# Designing a minibinder against an acidic face of a YbjN domain

An acidic protein surface poses an awkward problem: its carboxylates are well solvated, so a binder has to replace the water it displaces while also fitting the uncharged patches between them. The target here was a YbjN domain-containing protein from a Chloroflexota bacterium, and the binder was a 71-residue helical miniprotein.

Target sequence: METEWTPALRDMMQAVADEIGAQLEDDGEGYFSIEYPFEDGRTQLVTAYADEDEEGNPWVMIYSTIGPAQGMNLMSLLERNFSIGYTHIAVDEGDALVCASMPLEELSAEDLGYVIDQVAGWADALESEFVGGDTN

Starting binder: QTIREIHEKAASLVGPNRTAAAVLVFAGLPRTIKEAEYRLEKAEPKLDEFTPLEKKAFEAFKAEVAELKKQ

A model of the two together, with the target as the first chain:
């Protein structure tokens, strides 16, 4: 959903994309994405959108899909939640996701880029482990 | 038409008995056109694992995503 903060998020996402040599995609409706590149040539799609809390404070949601939740060992995913710093695992609309949320007002592109890296890395690793090693 | 509508149409054609490769496309709802494109791209090397019905659904979904992107 678009908010008054969507342009600020676009600028920061563009800076991250420039830093890592990726292209920013404007996905519409306030969503932006980057295909995060790994050294072996594989990529992981990471998507972000801005929202506001009840007091109007802006925050950003950053997420990447692990895979379809159906058939996954969800208890094991929950146990992993304890150890995947800066991020969390959620299920939404039939997908298991790695997610992070950050306050937007004082967010630097450097900090955003670090969290995007963590989201991409965990989503990729968990996909390999939980969706079966033959899906990469 | 929306990404949800075209995805639900394709998933409905396939039904609940999906091959493992087809699950990667049809089980979860993509939230954006880019997510749909990304999943289609990741699944394309596995098309020989799809049933004929699943291949038909895949191609129909891919075409509708491409059409939606033009708008």
């Amino acid at each position: 959903m678009e908010t008054e903060w969507t342009p600020a998020l676009r600028d920061m996402m563009q800076a991250v994309a420039d830093e890592i040599g990726a292209q920013l995609e404007d996905d519409g409706e306030g969503y932006f994405s980057i295909e995060y590149p790994f050294e072996d040539g594989r990529t992981q799609l990471v998507t972000a959108y801005a929202d506001e809390d009840e007091e109007g404070n802006p925050w950003v949601m950053i997420y990447s899909t692990i895979g379809p939740a159906q058939g996954m060992n969800l208890m094991s995913l929950l146990e992993r939640n304890f150890s995947i710093g800066y991020t969390h695992i959620a299920v939404d609309e039939g997908d298991a996701l790695v997610c992070a949320s950050m306050p937007l007002e004082e967010l630097s592109a450097e900090d955003l880029g670090y969290v995007i890296d963590q989201v991409a890395g965990w989503a990729d690793a968990l996909e390999s482990e939980f969706v079966g090693g033959d899906t990469n | 038409q929306t990404i949800r509508e075209i995805h639900e149409k394709a998933a409905s054609l396939v039904g609940p008995n999906r091959t493992a490769a087809a699950v990667l496309v049809f089980a979860g709802l993509p939230r954006t056109i880019k997510e749909a494109e990304y999943r289609l791209e990741k699944a394309e090397p596995k098309l020989d694992e799809f049933t004929p019905l699943e291949k038909k659904a895949f191609e129909a979904f891919k075409a509708e995503v491409a059409e939606l992107k033009k708008q």

All structures and binding outcomes below were computed, not measured. Each candidate was compared with the baseline, meaning the best design up to that point. Substitutions always refer to the binder.

## The loop and its flanking helices

The first candidate combined L29W and R31H in the loop between helices 2 and 3. L29 had rested against target E93 and shared a backbone hydrogen bond with it, while R31 had lain against target Y63 and L97 and paired with D92 and D95. The predicted effect on binding was strongly unfavorable, and no reliable complex emerged. Histidine is shorter than arginine and mostly neutral, so it may have given up the salt bridges, although the bulky tryptophan could also have been responsible.

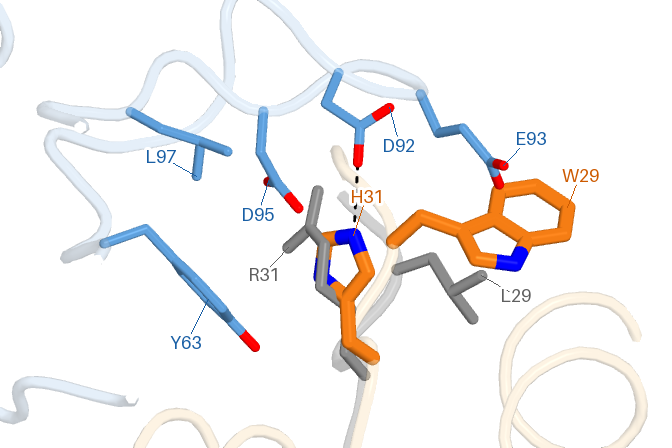
R31H and L29W near target Y63, D92, E93 and D95, with old side chains in gray, new ones in orange and target residues in blue. Only one of the repeated predictions is pictured each time, with dashes for its possible hydrogen bonds; only those that persist from model to model count as bonds in the text.

Next came Y38W, K46H and K69H. Y38, on helix 3, had lain across target E35, Q44 and L45 and hydrogen-bonded to the backbone from T43 to L45; neither lysine had a steady contact. The set was likely detrimental to binding relative to the baseline. W38 still covered the patch but made none of those hydrogen bonds, suggesting that the tyrosine hydroxyl mattered. Binder R39 also lost its bond to target T65, while binder K42 gained a salt bridge to target E127.

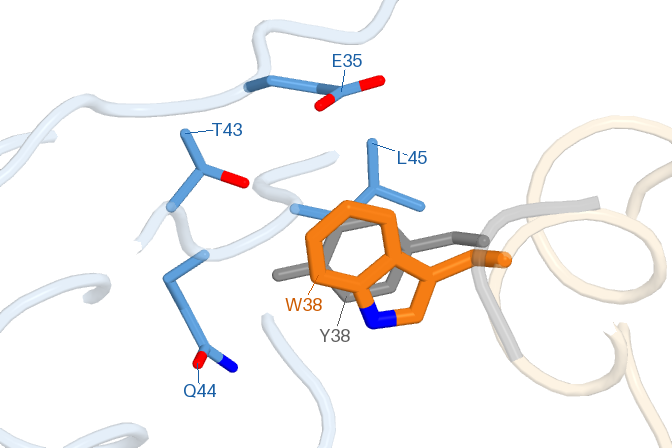
Y38W beside target E35, T43, Q44 and L45.

A27L and K46L changed an alanine on helix 2 that sat against target P68, plus the noncontacting lysine on helix 3. With both swapped in, the design was predicted to be a weaker binder. L27 reached target P68 and Q70, but binder R31 lost target D95 and L97, and binder R39 lost T65. The larger side chain may have nudged the binder out of place.

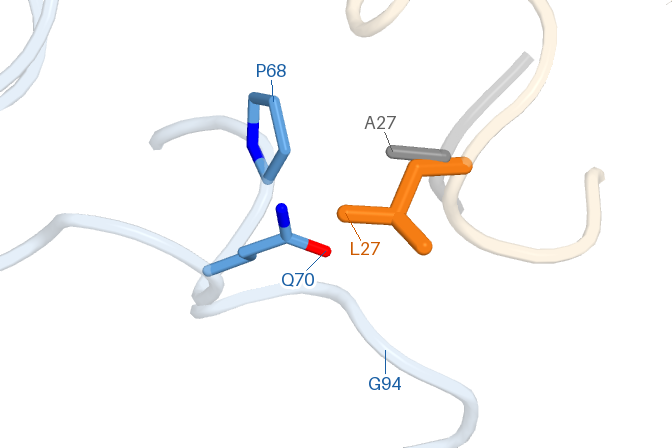
A27L near target P68, Q70 and G94.

## Helix 3 and the target strands

E41R was then paired with K46L. Binder E41 had sat close to target E35, one negative charge beside another, and K46 had no steady partner. The predicted affinity exceeded that of the baseline. R41 formed a salt bridge with target E35, while L46 made no steady contact in this model. Turning repulsion into attraction was the likeliest explanation, though it was not tested alone. Both substitutions were carried forward.

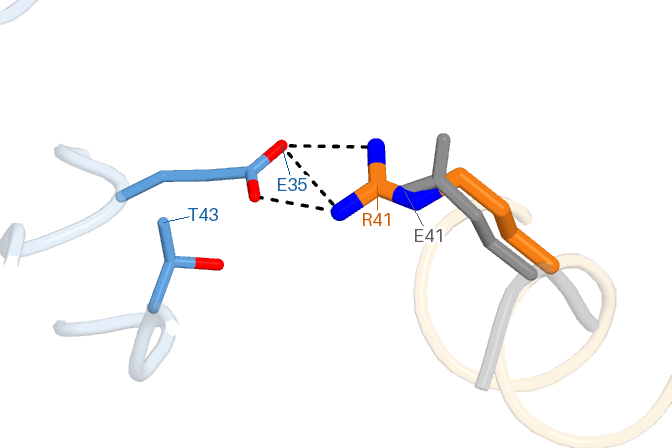
E41R beside target E35 and T43.

E35Q and Y38L altered neighboring turns of helix 3. The binder's own E35 had contacted target L45 and hydrogen-bonded to T47 and Y63, while Y38 had bonded to the backbone of target T43 and L45. The computed verdict was strongly unfavorable, with no dependable binding mode. Leucine has no polar group to offer a backbone, and glutamine accepts hydrogen bonds less strongly than glutamate, so either could have contributed.

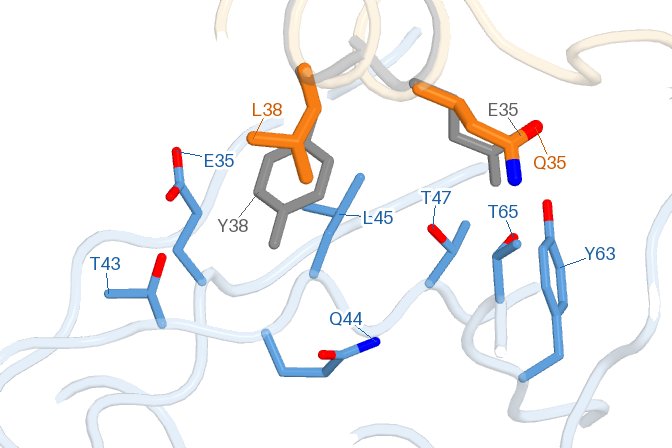
Y38L and E35Q laid onto the earlier design's pose, near target T43, L45, T47 and Y63.

The following candidate carried A27I and Y38K. A27 now only grazed target P68, Q70, E93 and G94, and Y38 still lay on target E35 and L45. The pair was expected to be detrimental to binding. I27 settled against target P68 and Q70. K38 paired with target E35 and bonded to the T43 backbone, but left L45. Binder K34 lost target D27 and its own bridge to E35, so the new charge pair may merely have replaced an old one.

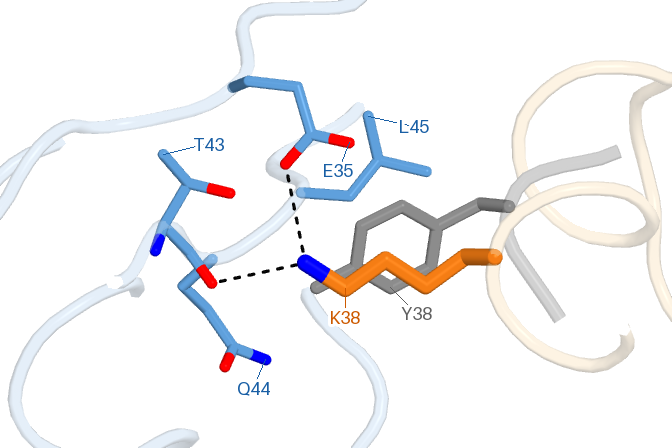
Y38K near target E35, T43, Q44 and L45.

L29F, R31Y, K34N and E35R spanned the loop and the start of helix 3. The original residues had engaged, respectively, target E93; Y63 and D92; E25, D27, E35 and L45; and L45, T47 and Y63. Swapping in all four gave a much weaker predicted binder that could not be placed with confidence. Two cations that had faced acids were gone, along with a hydrogen-bond acceptor, leaving no single culprit.

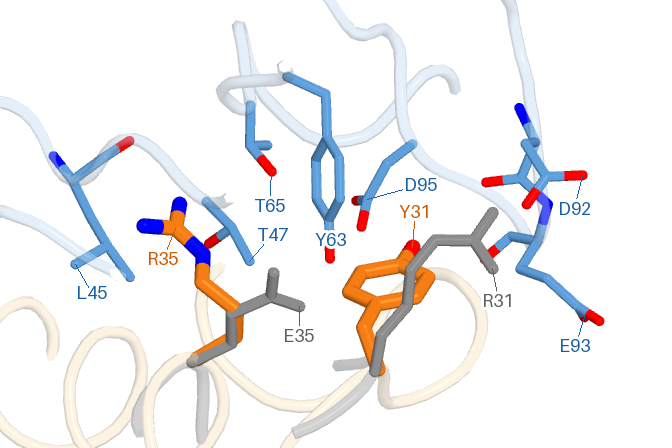
R31Y and E35R laid onto the earlier design's pose, near target T47, Y63 and D92.

Another candidate joined K34Q with Y38K. K34 had stretched along target E25, D27 and L45 and paired with target E35, the acid that Y38 also touched. The modelled affinity trailed the baseline's. Q34 kept its other contacts but lost target E35, which K38 took up while bonding to T43. Once again, a lysine at 38 apparently could not replace the ring's contact with target L45.

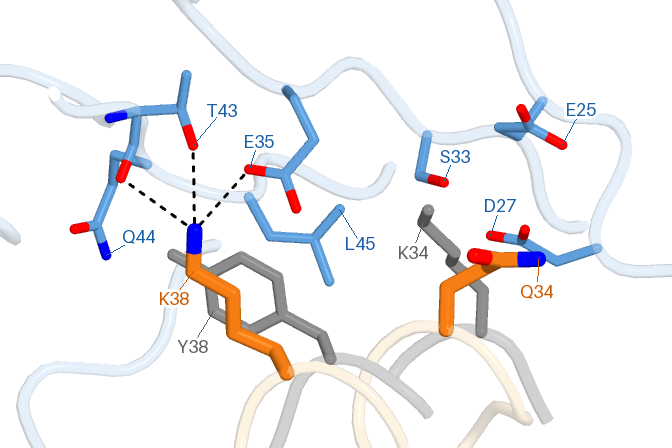
K34Q and Y38K among target E25, D27, E35, T43 and L45.

## Around target D92 and the acidic edge

R31K arrived with D48G and E49G on helix 3 and L53A on helix 4. Only R31 had steady contacts, lying against target Y63 and pairing with D92. The predicted effect on binding was favorable, and all four entered the baseline. K31 kept the same partners and the others still had none, so the contacts did not explain the gain. Removing two negative charges may have helped against an acidic target.

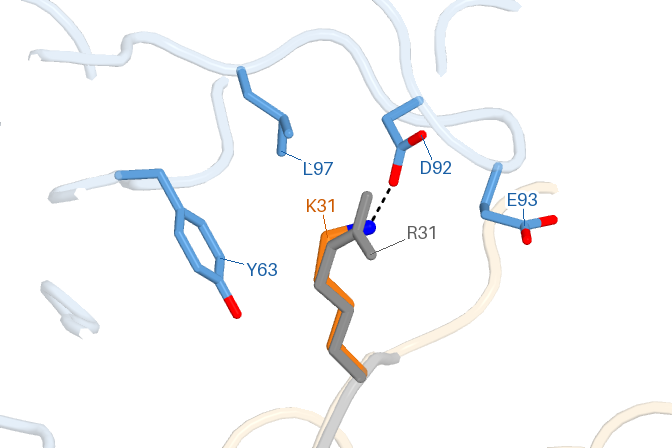
R31K near target Y63, D92, E93 and L97.

Y38H and E67K changed the tyrosine spanning target E35 and T43 to L45, along with a helix 4 glutamate that had no steady contact. They were likely detrimental to binding. H38 retained only target L45, and K67 found no partner. The shorter ring presumably could not reach the backbone groups that tyrosine had bonded to.

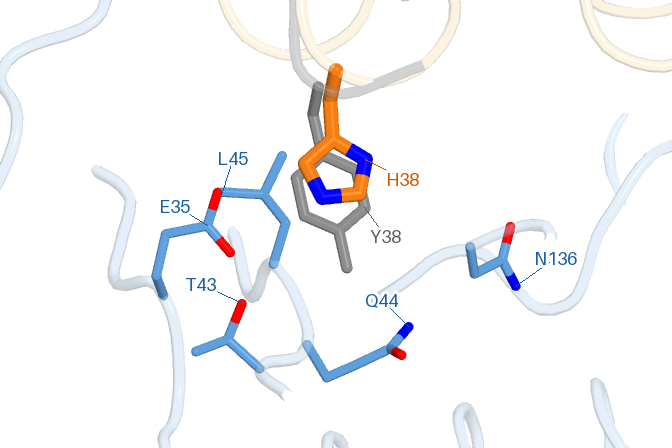
Y38H near target E35, T43, Q44 and L45.

L29E, K34R, R39K and G48E came next. L29 had rested on target E93, K34 had engaged target E25, D27, E35 and L45, R39 had paired with target D95, and G48 had no steady contact. The result was a weaker predicted binder. R34 and K39 kept their salt bridges, although R34 left target L45. E29 kept the backbone bond but put a carboxylate beside target E93. That repulsion plausibly contributed, and new contacts from binder R41 and K42 did not make up the loss.

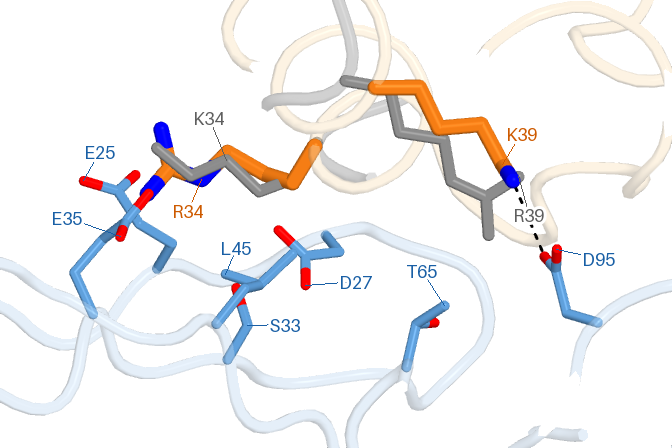
K34R and R39K near target E25, D27, E35 and D95.

R39A and K42Q replaced two helix 3 cations: R39 had paired with target D95, whereas K42 had only brushed target T43. The predicted affinity fell short of the baseline's. Neither new residue made a steady contact, making the lost D95 salt bridge the more obvious suspect.

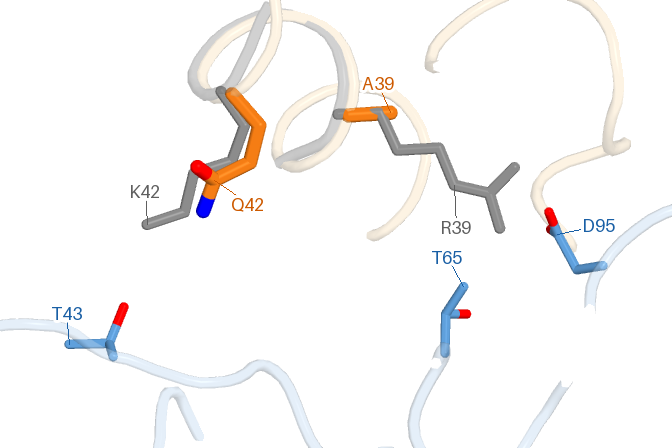
R39A and K42Q near target T43, T65 and D95.

## Contacts along helix 2, the loop and helix 3

V23S, T32M and Y38N touched separate patches. V23 had sat against target P68, T32 against target D27 and Y31, and Y38 across the strand from target T43 to L45. The computed call was strongly unfavorable, and the complex was no longer convincingly modelled. Asparagine probably lacked tyrosine's reach and flat surface, but the other two changes could not be cleared.

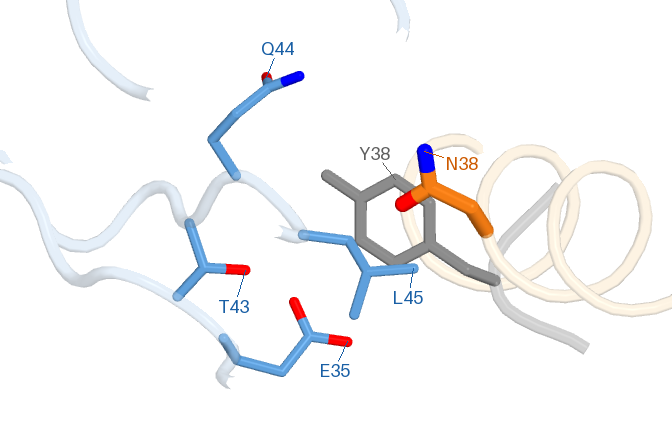
Y38N near target E35, T43, Q44 and L45.

L29A was combined with two reversions, K31R and R41E. L29 had leaned on target E93, K31 had engaged target Y63 and D92, and R41 had paired with target E35. The combination was expected to be highly detrimental to binding. R31 kept its partners and added target Y31, but A29 retained only the backbone bond and E41 had no steady contact. Binder E35 also lost target T47. The missing leucine surface and salt bridge probably both counted.

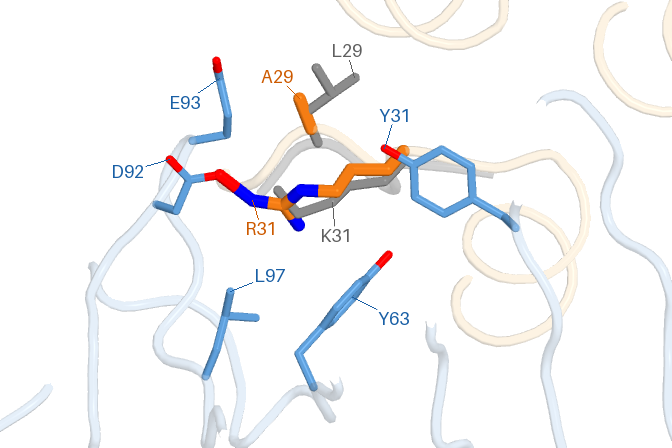
K31R and L29A near target Y31, Y63, D92 and E93.

L29M, K34R, E35R and R39W replaced residues that had met, respectively, target E93; the E25, D27 and E35 cluster; T47 and Y63; and D95. With these in place, the design was predicted to bind far more weakly and had no trustworthy docked position. R35 could not accept hydrogen bonds as glutamate had, and W39 could not form a salt bridge. Extra positive charge evidently was no general remedy.

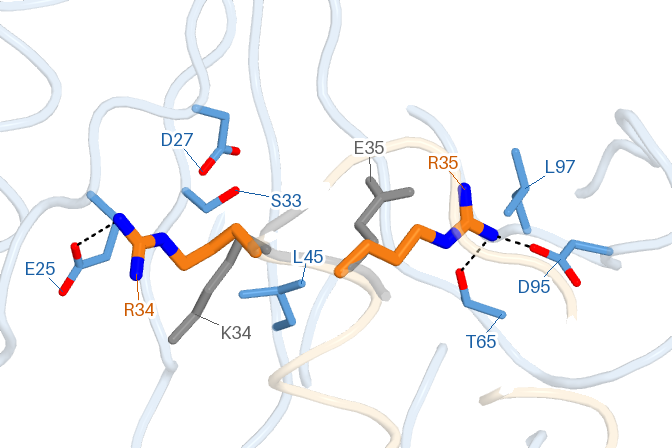
K34R and E35R near target E25, D27, L45 and T65.

L29K, T32Y and K34H followed. L29 had contacted target E93, T32 target D27 and Y31, and K34 the acidic cluster beside target L45. The modelled affinity trailed the baseline's by a wide margin. Y32 hydrogen-bonded to target T47, and H34 to target S33 and E35, but K29 lost the backbone bond and barely reached E93. Binder L24, K31 and E35 lost target P68, Y63 and T47, respectively, suggesting that the new bonds came at the expense of the overall fit.

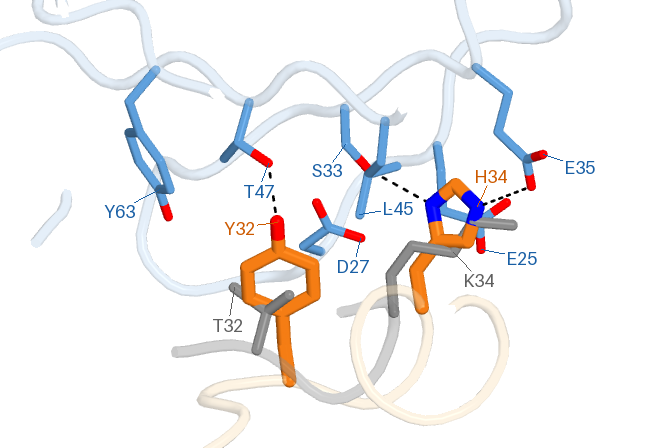
K34H and T32Y near target E25, D27, S33, E35 and T47.

A27Y and L29R changed the alanine skimming target P68, Q70, E93 and G94 and the leucine against E93. The predicted effect was strongly unfavorable. Y27 lay against target P68, Q70 and G94, while R29 kept leucine's contacts without forming a salt bridge. These contacts did not explain so large a drop, though every enlargement of position 27 had appeared in a losing candidate.

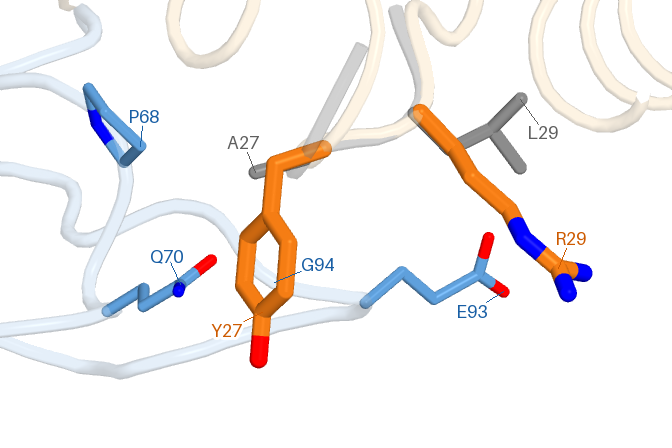
A27Y and L29R near target P68, Q70, E93 and G94.

I3L and S12A, on helix 1, accompanied V23Q on helix 2. Only V23 had a steady contact, with target P68. The set was likely beneficial for binding and became the baseline. Q23 hydrogen-bonded to target Q70, and binder A27 settled against P68. Glutamine's longer, polar side chain seemed to suit this edge, although the helix 1 changes, still without contacts, may have helped indirectly.

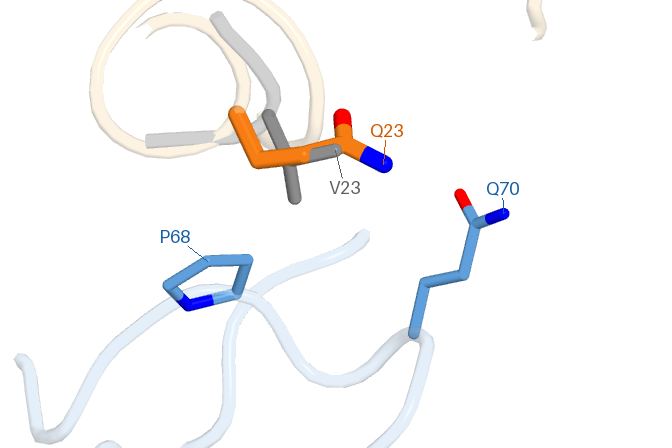
V23Q beside target P68 and Q70.

K34M, E35Q and R39F removed charges from helix 3. K34 had lain along target E25 and D27, binder E35 had bonded to target T47 and Y63, and R39 had engaged target T65 and D95. The design ended up a much weaker predicted binder, with no credible complex. Hydrophobic residues probably suited these acidic surroundings poorly, and the amide may have weakened the bonds at position 35.

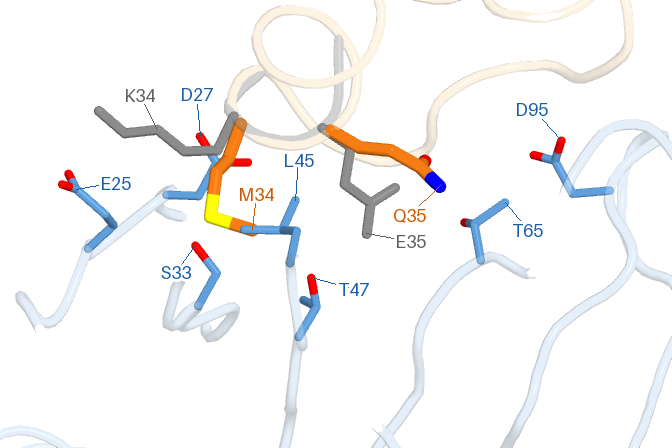
K34M and E35Q laid onto the earlier design's pose, near target E25, D27, L45 and T47.

## What the target wants from a binder

The best design carried I3L, S12A, V23Q, R31K, E41R, K46L, D48G, E49G and L53A. It was predicted to bind far better than the starting design, with a confidently modelled interface in which binder L46 also touched target T135.

Final binder: QTLREIHEKAAALVGPNRTAAAQLVFAGLPKTIKEAEYRLRKAEPLLGGFTPAEKKAFEAFKAEVAELKKQ

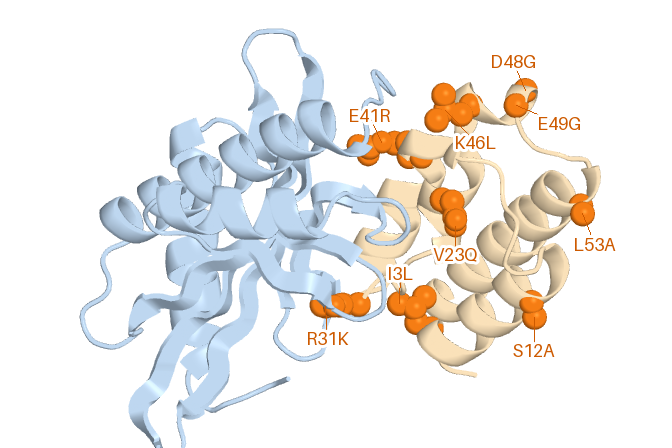
The final complex, with the target in pale blue, the binder in pale orange and side chains that differ from the start as orange spheres.

The predictions favored cations facing particular target acids: binder R4 at E93, K31 at D92, K34 along E25 and D27, R39 at D95 and R41 at E35. Between them, they favored a glutamate at binder position 35 to accept hydrogen bonds from target T47 and Y63, and a tyrosine at 38 to cover target L45 and bond to the neighboring backbone. Toward the edges, the preferred binder residues were L29 against target E93, a compact T32 by target D27 and Y31, L24 and a small A27 against target P68, and Q23 reaching target Q70.

The predictions disfavored candidates that put acids at binder positions 29 or 41, added bulk at 27, removed the positive charge at 31, 34 or 39, or replaced binder L29, E35 or Y38. Because substitutions always came in groups, these preferences remained inferences, but a new salt bridge or hydrogen bond repeatedly failed to pay off when established contacts were lost alongside it.